How does a small protein hold on to the exposed edge of a β-sheet? Such an edge offers backbone hydrogen bonds to any strand that lines up with it, but the side chains around it mix oily and charged groups, and each kind needs a suitable partner. That is the problem posed by this site on a YbgC/YbaW-family acyl-CoA thioester hydrolase from Chthonomonas.

Target sequence: MKGRMPLERGSQTEIRVRYAECDPMGVVHHSNYPIWFEAARSTFCRERGIDYAQMERDGYAMPVLELHCRFIKPAYYEDLVVVRTWPIECRRSLLRMGYEVWRGEELLTEAETLQMLIERASGKPRRFSEALYERFMSPKIV

Starting minibinder, 72 residues: SLVLRQPVDEDYYVQAEFYEEGGHPEMRIVLKNRENGRSAEDLEDLDYSFILERKVRSAIYFAFYLRSLARR

Predicted complex (target, then binder):
Amino acid sequence: MKGRMPLERGSQTEIRVRYAECDPMGVVHHSNYPIWFEAARSTFCRERGIDYAQMERDGYAMPVLELHCRFIKPAYYEDLVVVRTWPIECRRSLLRMGYEVWRGEELLTEAETLQMLIERASGKPRRFSEALYERFMSPKIV
Amino acid sequence: SLVLRQPVDEDYYVQAEFYEEGGHPEMRIVLKNRENGRSAEDLEDLDYSFILERKVRSAIYFAFYLRSLARR
């Protein structure tokens, strides 16, 4: 994971840090970051015409199987943070996504997830179609 | 460093590692095969169920709970 999102391949999600996400000292508990990353993936998919609800109706899912985070600086109650999200690699049934959490010009957290495309009924892995691969991996036209 | 392992079924467990590198806290959470410790990428040849995914998610949240207790 590098410290910069490729500008044309990613998306951004704003999150106002809530009281419920923090410990008594006002510091965001690390368990909230996967939830933020999920919100960021949702924004990414929406911008690229990847309809998760339709994917599930068609019998597929993309569970997260691995997560790696590096916590550089804490986030605090009432911070406005921006979660940047972009695809790193998509192959066979696997998608690796990168994340960065920023407060203004301060990088707070770097992360990656690994997801697998599966058929929901059987749980078996499913290879990305060329069309779905392109929706994840192609740069957006500005 | 703190390493926690939570079984999810007879074949798999979630491993959560909490450590520091270069002065920064890190965490790495990975689904692994109980027999050989191999990561989720090896799962492409095996049946994976939606129920297994839920167990992995639950084990991740449980690992955070145990980490919280260990730091007291």

The binder's third strand initially pairs with the target's edge at L65, L67, C69 and F71. The loop that follows reaches the target's R91 to R96 region, and the binder's helix lies near the target's H30, S31 and P63. Each step edits the best design so far, called the baseline. All structures and outcomes here come from computational prediction, so real binding may differ.

## Step 1: Strand and loop

Q: What do R28F in the binder's third strand and E44A in its loop do together?

A: Predicted binding is about unchanged, and the baseline stays. F28 lies against the target's E66 and H68 but lacks arginine's hydrogen bond to H68. A44 still touches the target's L94, while giving up the salt bridge to R92 and hydrogen bonds to S93. The binder also moves, so gains and losses may be cancelling.

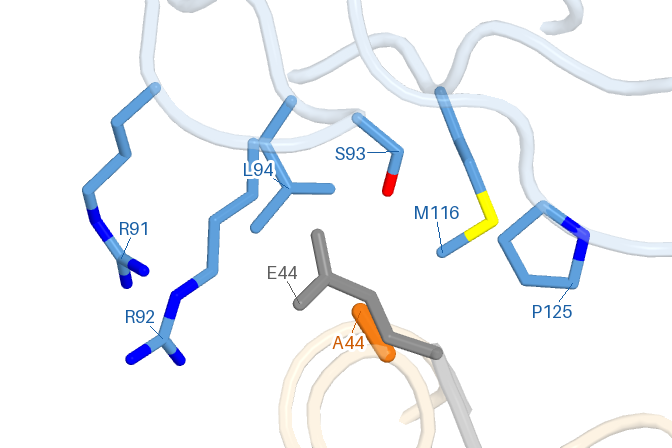
E44A near the target's R92, S93 and L94, with the old side chain gray, the new one orange and target residues blue. The close-ups each come from a single predicted structure, whose polar contacts are dashed; the text counts only contacts that most of the models share.

## Step 2: Position 28

Q: How does the strand edit R28T fare alone?

A: It is expected to hurt, and is dropped. Threonine hydrogen-bonds to the target's H68 but is too short to lie along it as arginine does. The binder settles differently, losing the bridge from its E44 to the target's R92 and the contact of its Y48 with L65. Threonine generally suits strands, so the cost may lie in this repositioning.

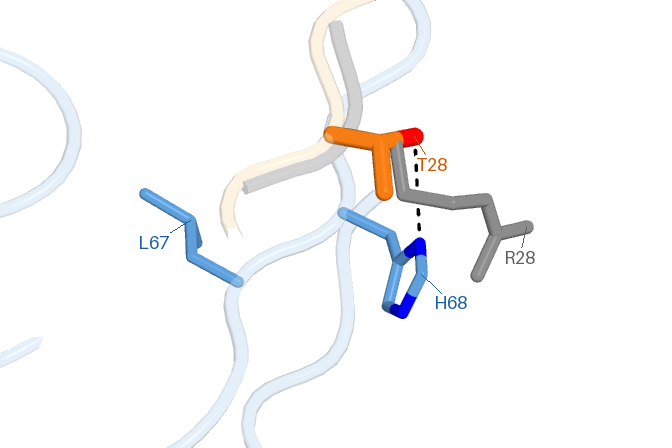
R28T beside the target's L67 and H68.

## Step 3: Along the third strand

Q: What happens when P25E, E26M, R28T and I29A are made together?

A: Predicted binding is improved, and this becomes the baseline. E25 and A29 preserve the backbone bonds to the target's F71 and L67, although proline's side-chain contact with F71 goes. M26 rests against the target's R70 without glutamate's hydrogen bond to H68, and T28 touches H68.

The helix contacts change too: the binder's I60 reaches the target's L67 and its Y61 reaches P34, while its F64 leaves H30 and S31. A smaller residue 29 may make room for the helix, but no edit can be credited individually. R28T, unfavorable alone, is carried forward in this company.

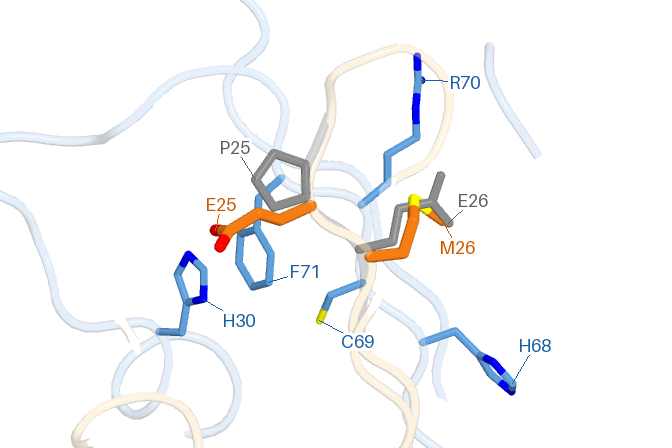
P25E and E26M along the target's H68, C69, R70 and F71, with H30 nearby.

## Step 4: Loop, helix and tail

Q: What is the effect of A40W in the loop, V56N and F64I in the helix, and R72M at the tail?

A: The calculation strongly disfavors the set, and it is discarded. W40 adds the target's M116 to alanine's contact with L65, but the binder is displaced. F64 fills a nonpolar patch formed by the target's P34, L67 and C69, which I64 fails to hold. N56 loses valine's faint contact with the target's V64 and L65, and M72 grazes H30 instead of D23. Losing the aromatic ring is a plausible cause, though not an isolated one.

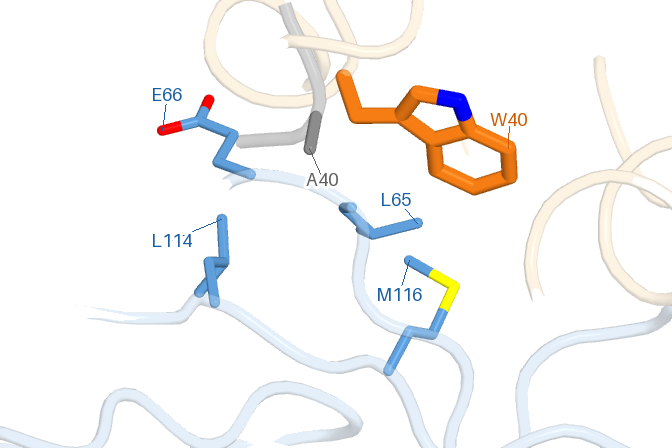
A40W among the target's L65, E66, L114 and M116.

## Step 5: Positions 52 and 61

Q: How does the design respond to L52E in the loop and Y61I in the helix?

A: The pair is predicted to boost binding, and both edits enter the baseline. Residue 52 has no lasting target contact in either form. I61 stays against the target's P34 without tyrosine's hydrogen bond to E38. Elsewhere, the binder's D45 gains a salt bridge to the target's R92, and its F64 regains S31. A compact nonpolar residue may seat the helix better, or glutamate may suit an exposed loop position.

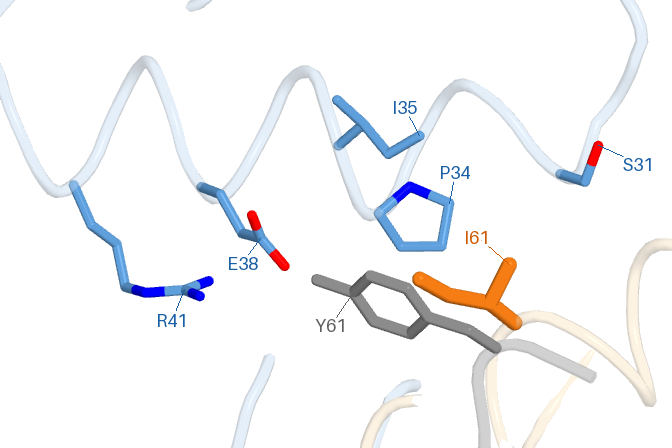
Y61I near the target's S31, P34, I35 and E38.

## Step 6: Positions 29 and 60

Q: What follows from A29Q in the strand together with I60R in the helix?

A: Predicted binding is sharply reduced, so neither edit is kept. The model can no longer place the binder reliably. In the baseline, both residues meet the target's L67, A29 through its backbone and I60 through its side chain. Long polar groups probably fit poorly into this close, oily space.

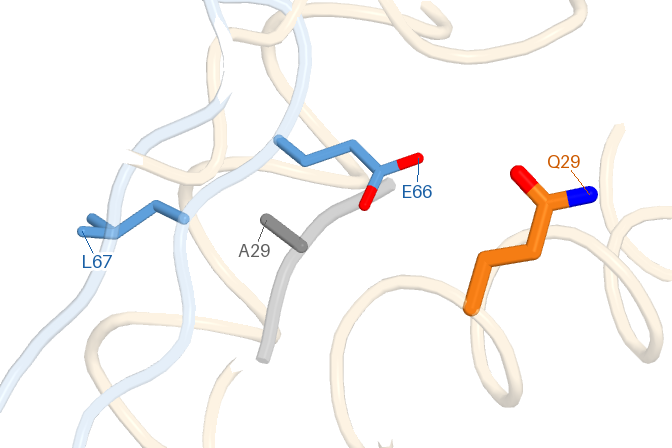
A29Q beside the target's E66 and L67, with the variant overlaid on the baseline's pose.

## Step 7: Position 29

Q: What does the strand edit A29E do on its own?

A: It is expected to hurt badly and is set aside. No dependable bound arrangement emerges. Glutamate could in principle make alanine's backbone bond to the target's L67, so the likely trouble is burying a charge beside that leucine. The designs that dock convincingly have nonpolar isoleucine or alanine here.

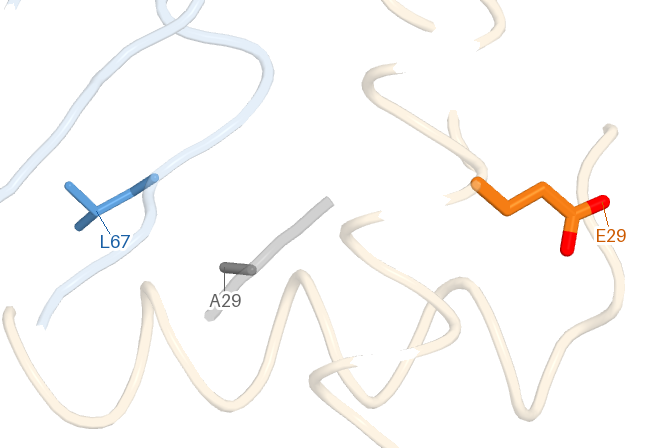
A29E next to the target's L67, superimposed on the baseline's pose.

## Step 8: Position 26

Q: How does M26A in the third strand affect the design?

A: The calculation disfavors it heavily, and methionine stays. The binder's placement becomes uncertain. M26 lies along the target's R70, whose long hydrocarbon stem offers a surface for packing, as the original glutamate also does. Alanine may be too small to cover that stem, and it is a comparatively weak strand former.

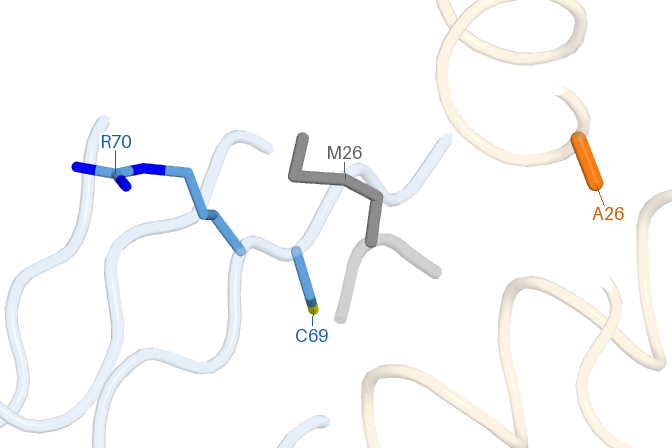
M26A near the target's C69 and R70, shown in the baseline's pose.

## Step 9: Position 60

Q: What comes of the helix edit I60V?

A: It is predicted to diminish binding and is not retained. Isoleucine sits firmly against the target's L67, whereas valine, one carbon smaller, only brushes it. A new contact between the binder's Y65 and the target's S31 does not compensate. The position seems to need enough nonpolar reach to meet the target's strand.

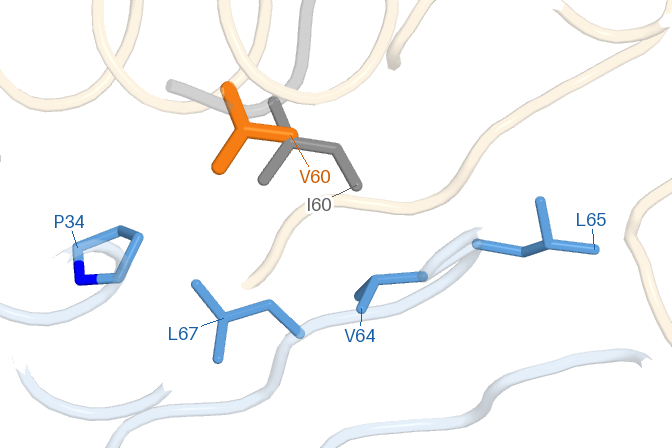
I60V facing the target's P34, V64, L65 and L67.

## Step 10: Strand and helix

Q: What do E25P and M27S in the strand do alongside E53P and I61L in the helix?

A: Predicted binding is greatly reduced, with no trustworthy complex, and the baseline stands. M27 lies against the target's H30 and F71 while its backbone pairs with C69, and serine would leave much of that space empty. Proline could disturb the helix where E53 meets the target's P63, and leucine changes the shape that I61 presents to P34. The starting design already accommodates proline at 25, making it a less obvious suspect, but the effects cannot be separated.

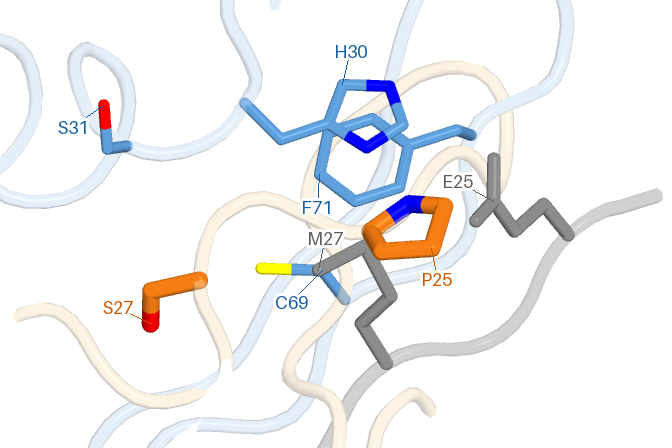
M27S and E25P near the target's H30, S31, C69 and F71, mapped onto the baseline's pose.

## Step 11: Scattered positions

Q: How do E25K in the strand, A40V and F50N in the loop, and R71Y in the helix fare?

A: Together they are strongly disfavored by the calculation and are left behind. The model finds no convincing way to dock the variant. In the baseline, E25 pairs with the target's F71 backbone, A40 touches L65, F50 touches S122, and R71 just reaches H30. The charge reversal, the added bulk at 40 or the lost ring at 50 could each contribute.

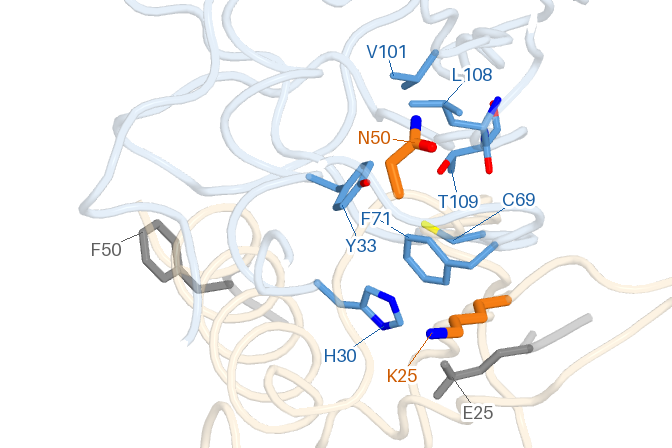
F50N and E25K, laid onto the baseline's pose, with target residues including H30, Y33, C69 and F71.

## Step 12: Position 60 again

Q: What does I60M do in the helix?

A: Predicted binding is essentially unchanged, so isoleucine remains. Methionine exchanges contact with the target's L67 for contact with V64 and L65. Set beside the valine result, this suggests that a sufficiently long nonpolar side chain can use either part of the patch.

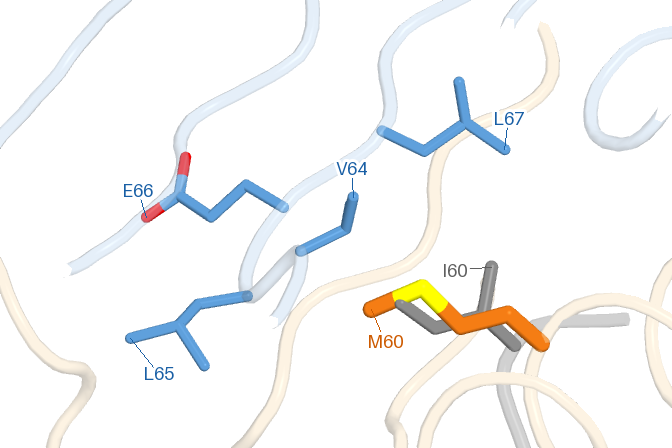
I60M alongside the target's V64, L65, E66 and L67.

## Step 13: Positions 40 and 53

Q: What results from A40L in the loop and E53I in the helix?

A: The combination is expected to hurt and is not adopted. L40 touches the target's L65 just as alanine does. I53 removes a negative charge close to the target's E56, but also loses contact with P63. The binder's Y48 gains the target's M116, while its E44 loses L94 and the backbone bond to S93. Relieving a likely repulsion apparently does not pay for the lost fit.

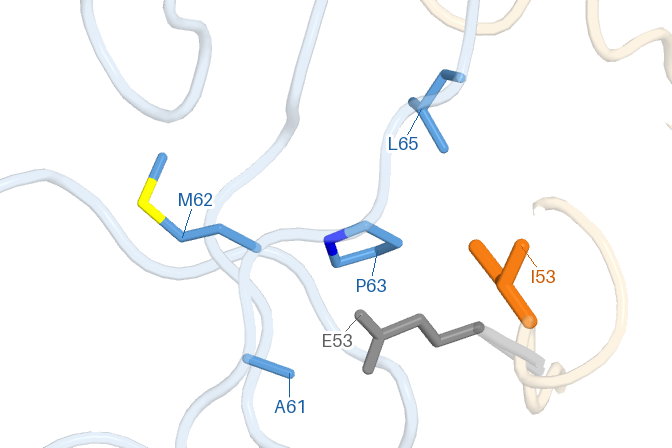
E53I near the target's A61, M62, P63 and L65.

## Step 14: Position 48

Q: What is the effect of Y48F in the loop?

A: Predicted binding stays about level, and tyrosine is kept. Y48 only skims the target's K124, whereas F48 settles against M116. The hydroxyl appears dispensable, and the new nonpolar contact brings no clear advantage.

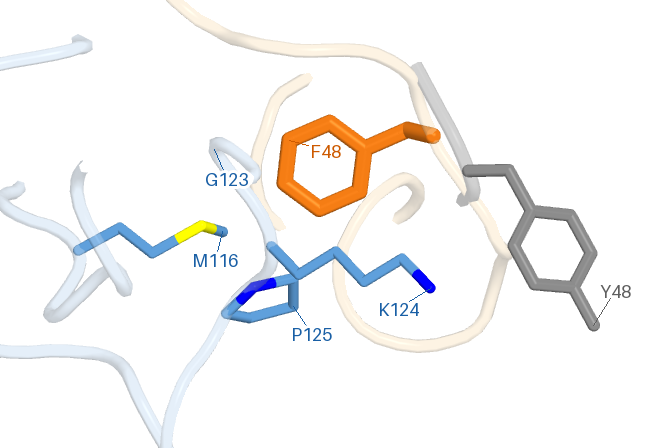
Y48F near the target's M116, G123, K124 and P125.

## Step 15: Positions 44 and 65

Q: How do E44Q in the loop and Y65F in the helix perform?

A: The calculation neither favors nor disfavors them, leaving the baseline as it is. E44 forms salt bridges with the target's R91 and R92, hydrogen-bonds to S93 and touches L94, but neutral Q44 merely grazes R92. F65 sits closer against the target's S31 than tyrosine does, and the binder's A40 leaves L65. Either these changes offset each other or the bridges contribute little.

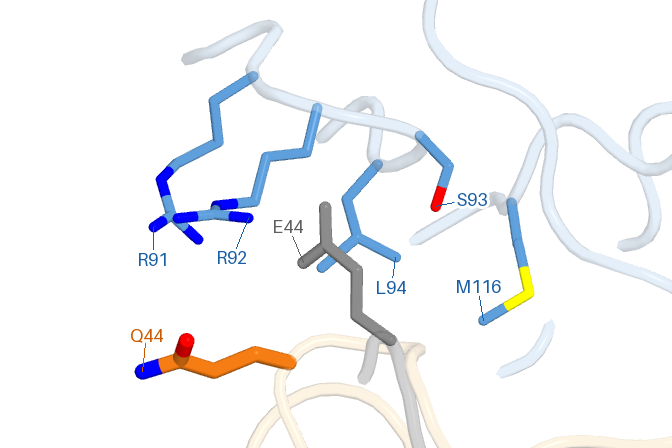
E44Q by the target's R91, R92, S93 and L94.

## Step 16: Positions 39 and 71

Q: What happens with S39A in the loop and R71Y in the helix?

A: Predicted binding is much the same, and neither edit is carried forward. Residue 39 has only a glancing contact with the target's E66 in either form. Y71 loses arginine's light touch on the target's H30, while the binder's Y65 gains S31. Both edited positions look peripheral, which makes R71Y a less likely cause of the drop in step 11.

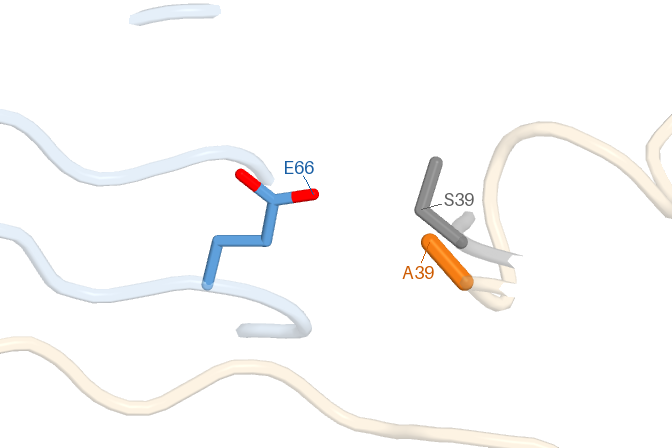
S39A beside the target's E66.

## Step 17: Position 44

Q: How does the loop edit E44Y fare alone?

A: It is expected neither to help nor to hurt, so glutamate stays. Tyrosine gives up the salt bridges and hydrogen bond, retaining only slight contact with the target's R92. The binder's Y48 gains the target's M116, and its A40 loses L65. With alanine and glutamine also tolerated in earlier pairs, the charge at 44 appears optional, perhaps because salt bridges exposed to water often add little.

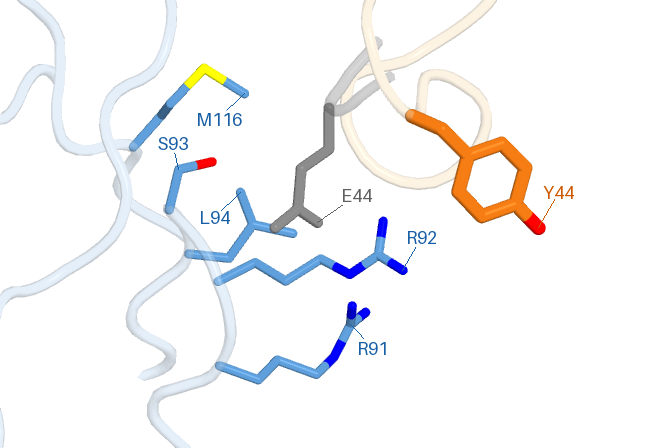
E44Y near the target's R91, R92, S93 and L94.

## Step 18: Position 67

Q: What does R67L do in the binder's helix?

A: The edit is favored by the calculation and joins the baseline. Neither the baseline's arginine nor the new leucine maintains contact with the target. However, the binder's neighboring S68 now lies against the target's H30 and hydrogen-bonds to it. The benefit is probably indirect, perhaps through steadier packing of the helix, but the contacts do not establish how.

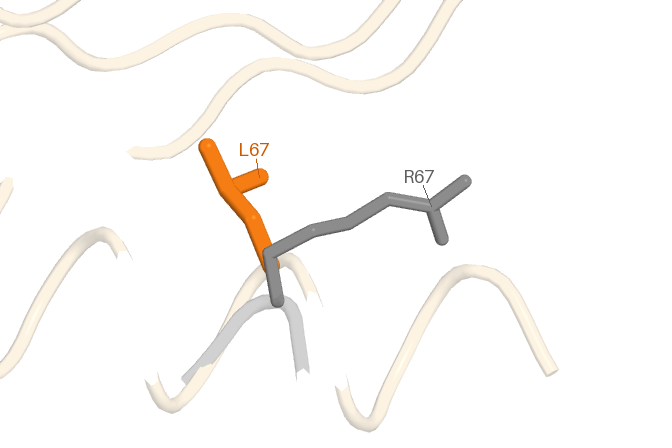
R67L on the binder, with no target residue near enough to be drawn.

## Step 19: Position 26 again

Q: What comes of M26V in the third strand?

A: Predicted binding is roughly unchanged, and the baseline keeps methionine. Valine still rests against the target's R70, although the binder's H24 loses its hydrogen bond to R70 and its I61 loses I35. Unlike alanine, valine is branched and well suited to strands, which may explain why shortening is tolerated here.

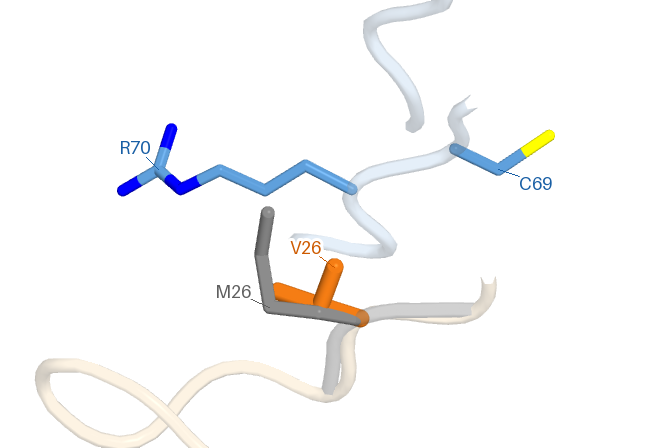
M26V beside the target's C69 and R70.

## What this target wants

The best design is the baseline from step 18, carrying P25E, E26M, R28T, I29A, L52E, Y61I and R67L. Its predicted binding is far better than that of the start, and its interface is modelled with confidence.

Final sequence: SLVLRQPVDEDYYVQAEFYEEGGHEMMTAVLKNRENGRSAEDLEDLDYSFIEERKVRSAIIFAFYLLSLARR

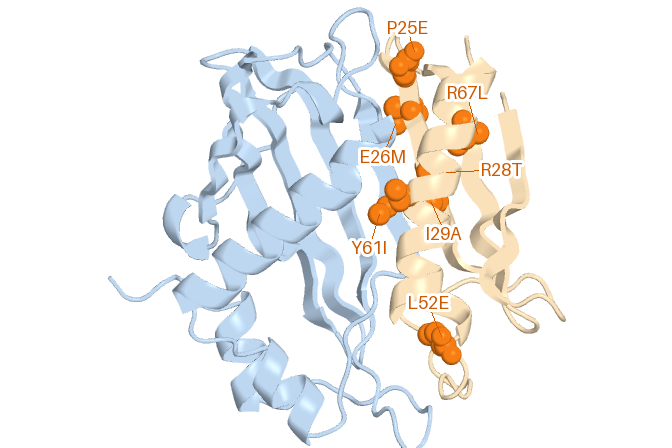
The whole final complex, with the target pale blue, the binder pale orange and side chains that differ from the start as orange spheres.

The predictions favor a strand whose residues 25, 27, 29 and 31 pair through their backbones with the target's F71, C69, L67 and L65. Binder position 26 needs enough side chain to cover the target's R70, with methionine or valine serving and alanine falling short. Position 29 suits a nonpolar residue, here alanine, and M27 fills the space by the target's H30 and F71.

On the helix, they favor isoleucine or methionine at 60 against the target's V64 to L67 stretch. The best design also sets I61 against the target's P34 and I35, and F64 across H30, S31, P34, L67 and C69, though neither position is tested alone. Leucine is preferred to arginine at binder position 67, with S68 bonding to the target's H30.

In the loop, the binder's acidic E41, E44 and D45 complement the target's R91, R92 and R96, yet position 44 accepts quite different side chains, and either tyrosine or phenylalanine serves at 48.

The clearest things to avoid are a charge at binder position 29, alanine at 26 and valine at 60. Enlarging A40 or replacing M27, F50, E53 or F64 also accompanies poorer predictions, but only in combination with other edits, so those warnings are less certain.